Side-chain requirements of a minibinder against the YcgL domain-containing protein HDN1F_33620

A surface that mixes exposed hydrophobic side chains with charged ones poses a double problem: a binder has to cover the nonpolar groups while leaving the charges with water or a suitable partner. The site examined here, on the YcgL domain-containing protein HDN1F_33620 from Pseudomonadota, is such a surface, and the binder is a helical protein of 92 residues.

Target sequence: MLLCSIYKSPKKEGMYLYVPRKELFAKVPEALMDAFGRPAHVMDMLLQPGKKLANADIDKVMAEVREKGFYLQMPPVSDENLLDRHRRS

Starting binder sequence: SEEERRARNYRAAAREVERVIAEAVAFAERVMEEEGLDPERAREIIERHIRRLRRFLRDHGGGEHAPQKLRDMYEVFQYDMEEAVARQRAAQ

Structure prediction before any mutation:
């Protein structure tokens, strides 16, 4: 079970950063923080196996936070919609 | 429309905030009565939680899945209350 804080990027729409609540950004690379911009706190969350996340795999998020000290959630990819349109045409 | 969807989402989230606050108050009362948590510590935790719920509603209440996210925040409140009980017992 991991207690995380979730932050939103003001620079990159749809980009979120999960960090351990105890350490926050201590293990986040400086270059990533520069690209991410000033983090805006969204919420805290308890991560545990079996939890449903809207746009992420819970097991992957937990593993990365444990191993790297953060998880960077990229925005949902819209290119699949364009690819599906080409397939149908 | 997207505007109509955001308004519906916000109304549902606002109702969820009220339910979560009521549940949090009841949970805090049970923890104080059954586990003996210091009332001042319980009040600090629940007041912080309520502020966070209201801020989330203001800033994110119109977004997708806001009621479920409010439930996730309630889980953190319960965790913080249980941790406070454990710390108090360890200090006794």
């Amino acid at each position: 079970m991991l207690l995380c804080s979730i932050y939103k990027s003001p620079k990159k729409e749809g980009m979120y950063l999960y960090v351990p609540r105890k350490e926050l950004f201590a293990k986040v690379p400086e270059a990533l923080m520069d690209a991410f911009g000033r983090p805006a706190h969204v919420m805290d969350m308890l991560l545990q196996p079996g939890k449903k996340l809207a746009n992420a795999d819970i097991d992957k998020v937990m593993a990365e936070v444990r191993e790297k000290g953060f998880y960077l959630q990229m925005p949902p990819v819209s290119d699949e919609n364009l690819l599906d349109r080409h397939r149908r045409s | 429309s997207e505007e109509e969807r955001r308004a519906r989402n916000y109304r549902a989230a606002a109702r969820e905030v009220e339910r979560v606050i009521a549940e949090a108050v009841a949970f805090a009362e049970r923890v104080m009565e059954e586990e003996g948590l210091d009332p001042e510590r319980a009040r600090e935790i629940i007041e912080r939680h309520i502020r966070r719920l209201r801020r989330f509603l203001r800033d994110h209440g119109g977004g997708e899945h806001a009621p479920q996210k409010l439930r996730d925040m309630y889980e953190v409140f319960q965790y913080d209350m249980e941790e406070a009980v454990a710390r108090q017992r360890a200090a006794q």

All structures and binding outcomes here are computed predictions, with no measured affinities behind them.

In the starting model, binder helix 3 lies against the target's strands. Its K69 and M73 rest on target M43, D72 on target M45, V76 on target L3, D44 and M45, and Y79 on target M1, L3 and L46. Binder D72 and E75 form salt bridges with target K51, as binder D80 does with target R21. On helix 2, F56 and H60 cover target V42, and R52 lies near target R21. In the connecting loop, H65 meets target A54.

Each trial changes the binder and is compared with the reference, the best design up to that point, which is initially the starting sequence.

Trial 1 makes R55->Y + E75->Q. If these changes go ahead, the reference is predicted to remain the better binder. Position 55, on helix 2, has no lasting target contact with either side chain. At position 75, the salt bridge to target K51 gives way to a neutral amide that only grazes target L46 and K51. The lost charge pair is a plausible cause, although the changes are not tested separately.

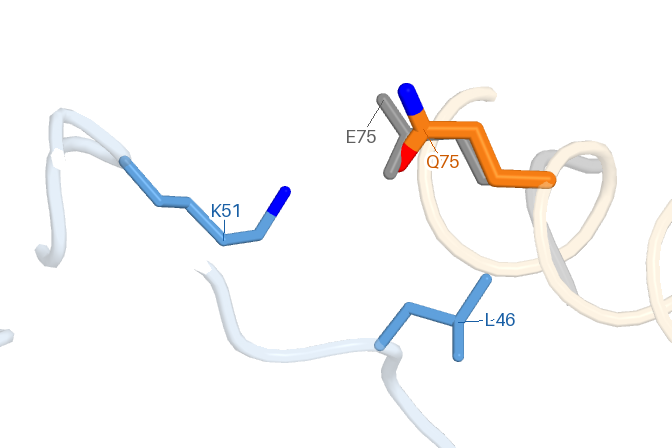
E75->Q is shown beside target L46 and K51, with the old side chain in gray, the new one in orange and target residues in blue. In every panel, a dashed line is a polar contact in that particular model; a bond that most other predictions lack is treated as absent in the text.

Trial 2 makes E75->W + V76->L. With both present, the binder's predicted hold on the target stays about the same. The binder, however, adopts a different pose. W75 lies against target M74, and L76 sits among target M15, L32, A35, F36 and L72. The enlarged hydrophobic pair appears to suit another nonpolar patch, so the tie says little about whether it fits the original site. The reference is kept.

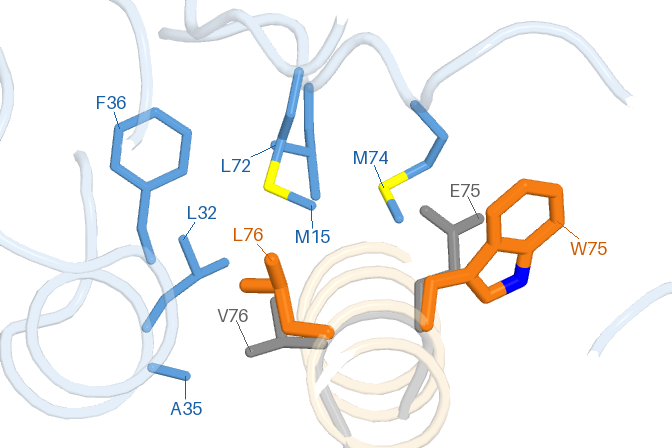
E75->W + V76->L is shown with target M15, L32, A35, F36, L72 and M74, with the old binder overlaid on the new pose.

Trial 3 makes F56->W + H60->S, and the computed effect is strongly unfavorable for binding. Both original residues cover target V42 from helix 2, whereas the variant cannot be placed reliably on the target. A larger indole may crowd that valine while a small serine leaves it exposed, but either change could be responsible.

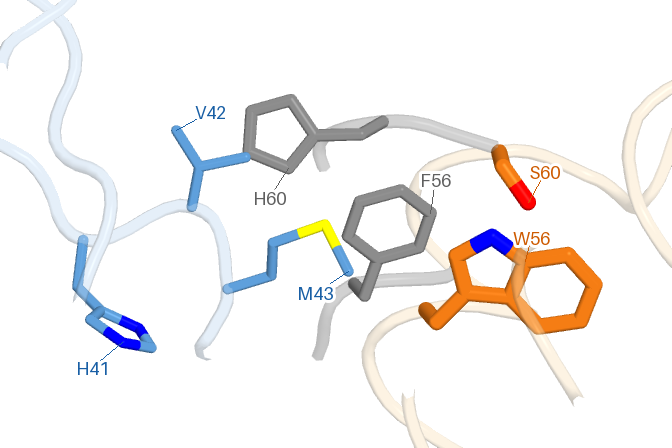
F56->W + H60->S is shown with target H41, V42 and M43.

Trial 4 makes R87->E. For predicted binding, this change is roughly neutral. The position lies near the end of helix 3, where neither arginine nor glutamate engages the target consistently, which probably explains why even a charge reversal matters so little. The change is not retained.

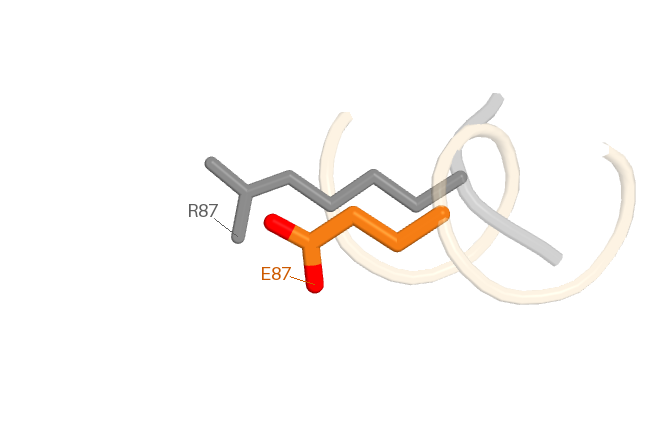
R87->E is shown with no target residue near enough to draw.

Trial 5 makes H65->N. If this change is made, the variant is expected to roughly match the reference as a binder. The loop histidine rests on target A54, and the smaller asparagine gives up that contact. This suggests that touching the alanine contributes little, and the reference stands.

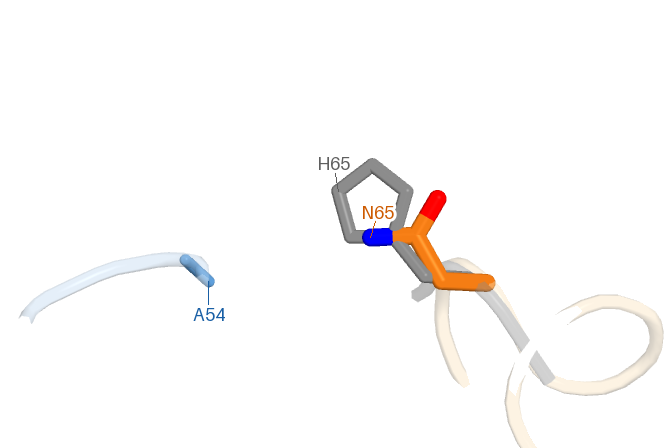
H65->N is shown with target A54.

Trial 6 makes E75->Q + V76->N. With this pair in place, the modelled hold loosens sharply. The variant has no dependable pose, so only the old contacts can be interpreted. Glutamine removes a charge facing target K51, and asparagine puts a polar amide where valine meets target L3, D44 and M45. Burying an amide against leucine and methionine is usually costly, and this may compound the loss of the salt bridge.

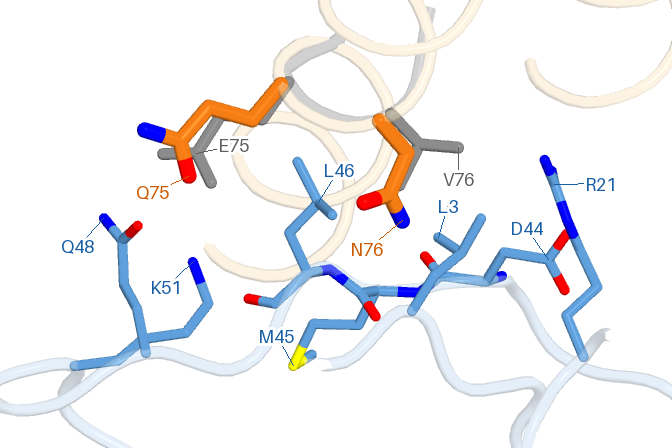
E75->Q + V76->N is overlaid on the earlier pose, with target residues including L3, D44, M45 and K51.

Trial 7 makes E75->F, with a predicted effect that is highly unfavorable for binding. A phenyl ring cannot replace the salt bridge to target K51, and no well-defined complex emerges. This single change shows that position 75 is sensitive, probably to lost charge, added bulk or both. The tryptophan tolerated in trial 2 comes with a second change and another pose.

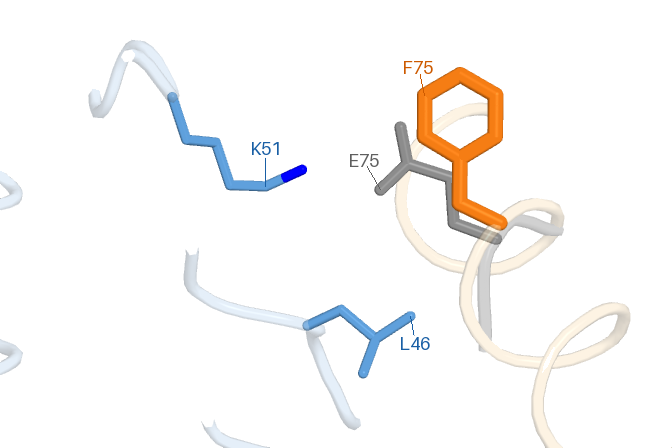
E75->F is overlaid on the earlier pose beside target L46 and K51.

Trial 8 makes F56->M + D72->E. For modelled binding, the combination is severely detrimental. In the reference, F56 covers target V42, while D72 rests on target M45 and pairs with target K51; the variant's placement is uncertain. Hydrophobicity and charge are both conserved, so the likely issue is shape, whether the loss of a flat ring, the longer reach of the acid or both.

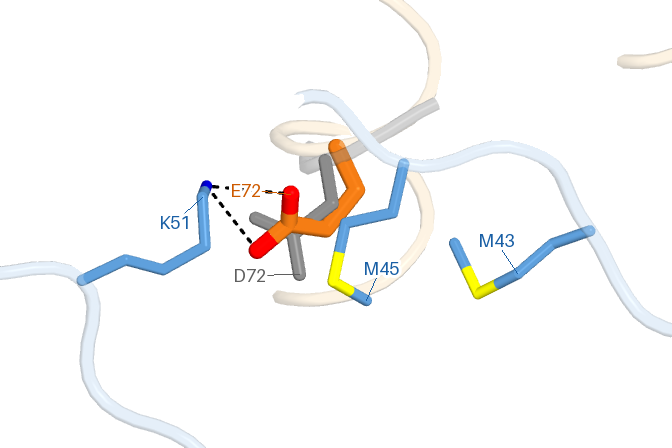
D72->E is shown with target M43, M45 and K51.

Trial 9 makes V76->I + Y79->F. If both are introduced, the reference is predicted to be much the better binder. The original residues together cover the patch around target L3, and the variant finds no convincing position on the target. Isoleucine adds a carbon where space may be tight, and phenylalanine removes a hydroxyl. The contacts do not reveal which small difference is so costly.

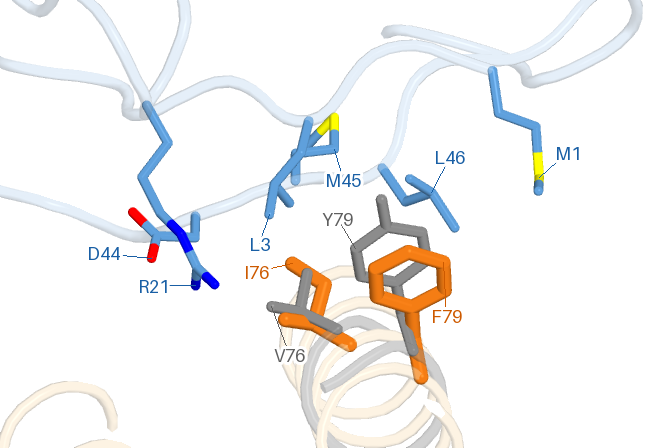
V76->I + Y79->F is shown with target M1, L3, R21, D44, M45 and L46.

Trial 10 makes V25->Y + F77->V. Provided both are present, the predicted hold tightens greatly. Neither position 25 on helix 1 nor position 77 on helix 3 keeps a target contact before or after, so direct contacts do not explain the gain. One side chain grows as the other shrinks, which might improve how the helices pack and present the binding face. Neither change can be credited alone, and both pass into the new reference.

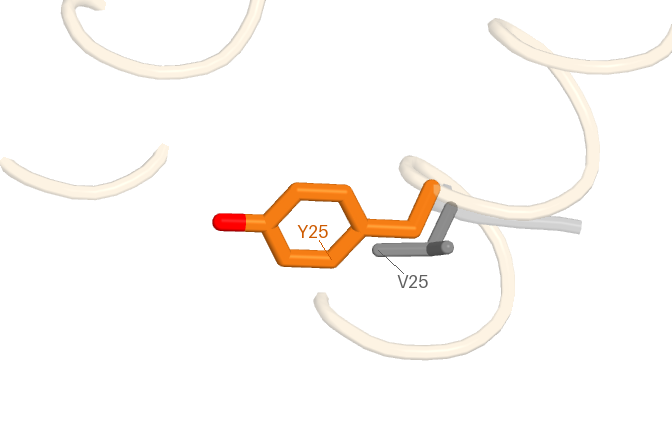
V25->Y is shown with no target residue close enough to draw.

Trial 11 makes D72->K, and the expected effect on binding is strongly unfavorable. Aspartate lies against target M45 and pairs with target K51, whereas the lysine variant has no reliable pose. Placing a long, positive side chain opposite that lysine probably turns attraction into repulsion.

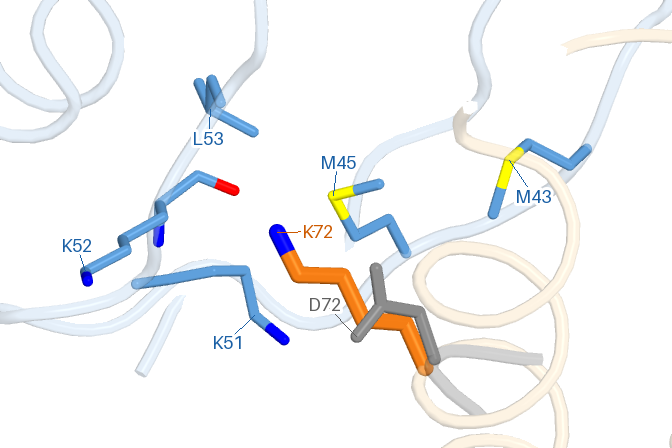
D72->K is overlaid on the earlier pose with target M43, M45, K51, K52 and L53.

Trial 12 makes K69->R + Y79->I. For computed binding, the pair is about neutral. R69 keeps the contact with target M43, reaches target M45 and hydrogen-bonds to the backbone of target K52. I79 covers target L3 and L46, as tyrosine does in this reference, so an aromatic ring seems dispensable in this combination. Elsewhere, binder R55 gains a hydrogen bond to target H41 and binder E83 a salt bridge to target R21, while binder V76 loses contact with target L3. The added interactions bring no net advantage, and the changes are not kept.

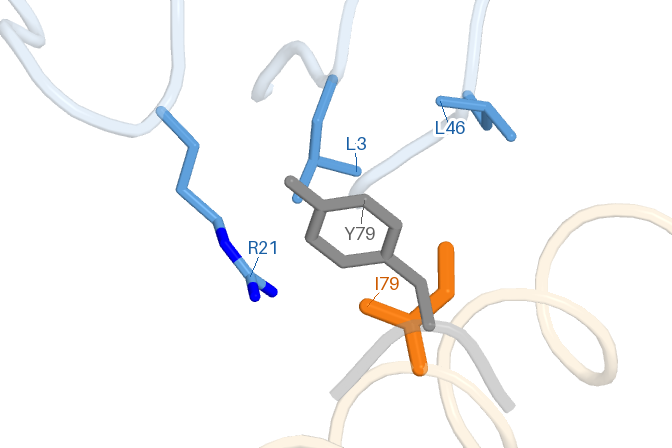
Y79->I is shown with target L3, R21 and L46.

Trial 13 makes D72->P. If it goes ahead, the reference is expected to bind far better than the variant. The contacts with target M45 and K51 disappear, and the binder shifts to a pose in which its P72 meets target F70 and L72. Proline lacks both the charge and the backbone hydrogen-bond donor of aspartate, so it may distort helix 3 as well as remove the salt bridge.

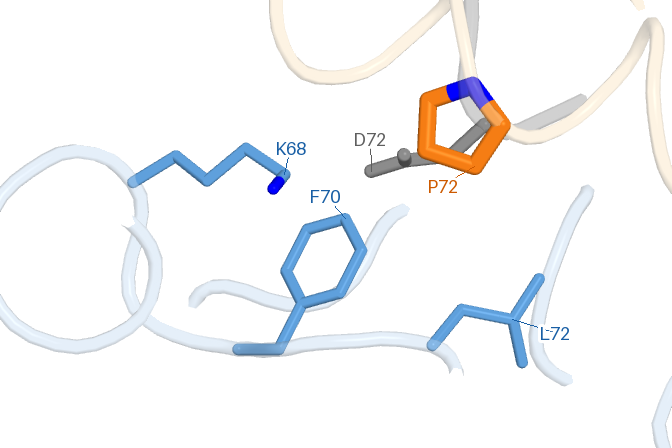
D72->P is shown with target K68, F70 and L72, with the old binder overlaid on the new pose.

Trial 14 makes H65->N, now in the reference carrying Y25 and V77. With asparagine present, the predicted hold is essentially unchanged. Here both side chains merely brush target A54, consistent with a peripheral position that accepts a small polar residue. Histidine stays in the reference.

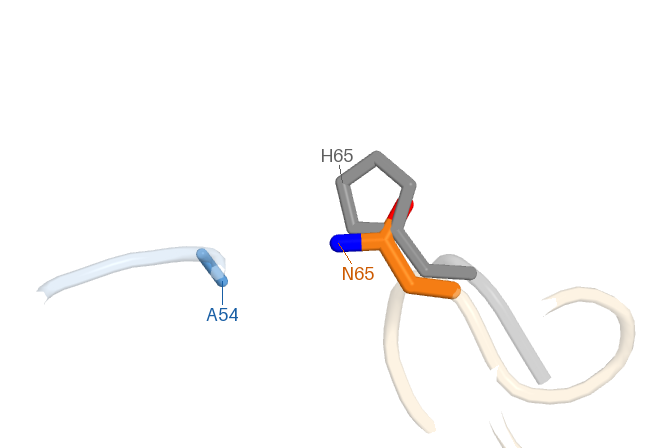
H65->N is shown next to target A54.

Trial 15 makes R52->L, and the predicted effect is favorable for binding. In the reference, this helix 2 arginine forms a salt bridge with target D44 but also sits near the positive charge of target R21. Leucine gives up both and only skims target H41. Meanwhile, binder R55 settles against target H41 and hydrogen-bonds to its side chain and backbone. Relief of repulsion, perhaps helped by the closer fit of R55, appears to outweigh the lost salt bridge. L52 is carried into the new reference.

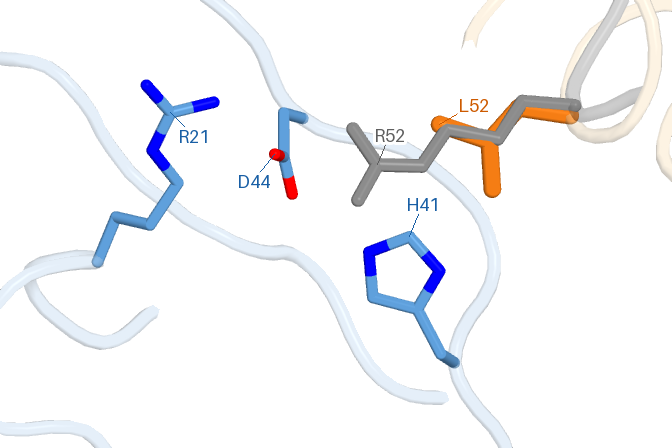
R52->L is shown with target R21, H41 and D44.

Trial 16 makes H65->I. For predicted binding, this change is detrimental. The contact with target A54 is lost, and binder H60 leaves target V42, although binder R55 gains a hydrogen bond to that valine's backbone. Because asparagine gives up the alanine contact without penalty, the likelier cause is that a branched, nonpolar side chain disturbs the loop and the adjoining end of helix 2.

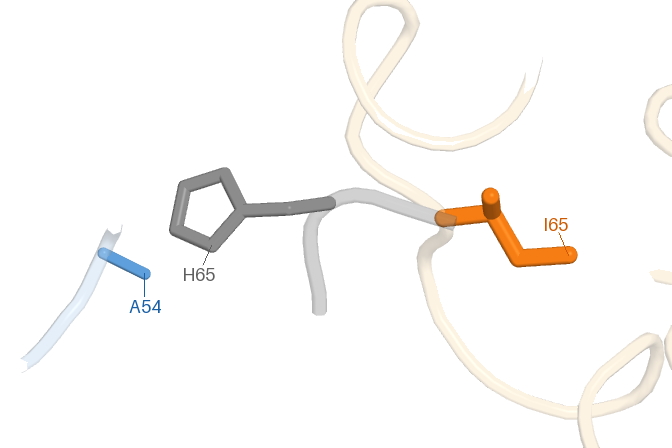
H65->I is shown with target A54.

Trial 17 makes V76->H. If this change is made, the variant is predicted to bind much more weakly than the reference. Valine fits against target L3, D44 and M45, while histidine leaves the binder without a credible pose. Its ring is probably too large and too polar for this position.

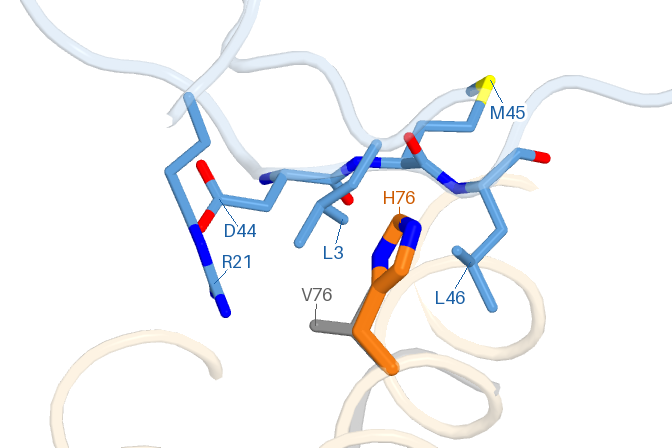
V76->H is overlaid on the earlier pose with target L3, R21, D44, M45 and L46.

The best design overall is that of trial 15. It carries V25->Y + R52->L + F77->V, has a confidently modelled interface and is predicted to bind far better than the starting design.

Final binder sequence: SEEERRARNYRAAAREVERVIAEAYAFAERVMEEEGLDPERAREIIERHIRLLRRFLRDHGGGEHAPQKLRDMYEVVQYDMEEAVARQRAAQ

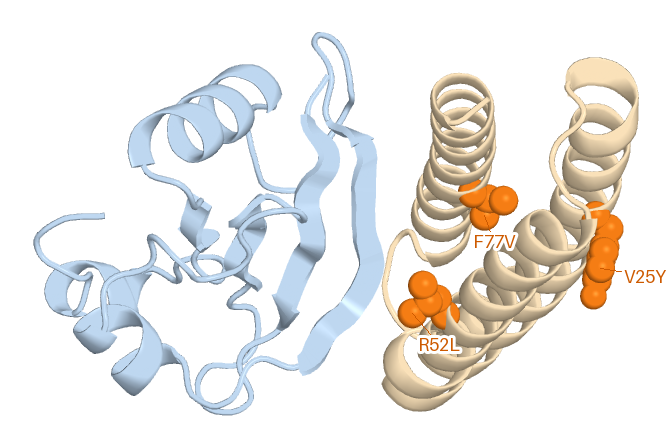
The whole final complex is shown with the target in pale blue, the binder in pale orange and the side chains that differ from the start as orange spheres.

The predictions favor a binder that covers the target's hydrophobic strands closely and offers acids to the positive residues beside them. On binder helix 3, this means a compact valine at 76 against target L3, D44 and M45, long side chains at 69 and 73 over target M43, and a hydrophobic group at 79 over target L3 and L46. Arginine at 69 and isoleucine at 79 are acceptable together. Binder D72 and E75 pair with target K51 and binder D80 with target R21, although the roles of binder M73 and D80 rest on modelled contacts alone.

On helix 2, the favored arrangement keeps F56 and H60 over target V42, R55 against target H41, and uncharged leucine at 52, where arginine would approach target R21. Away from the interface, binder Y25 and V77 are favored as a pair, and position 87 accepts either charge. For this pose, the predictions argue against removing the acids at 72 or 75, placing proline within helix 3, putting a larger or polar residue at 76, reshaping the pair at 56 and 60, and using isoleucine at loop position 65, where histidine and asparagine serve about equally well.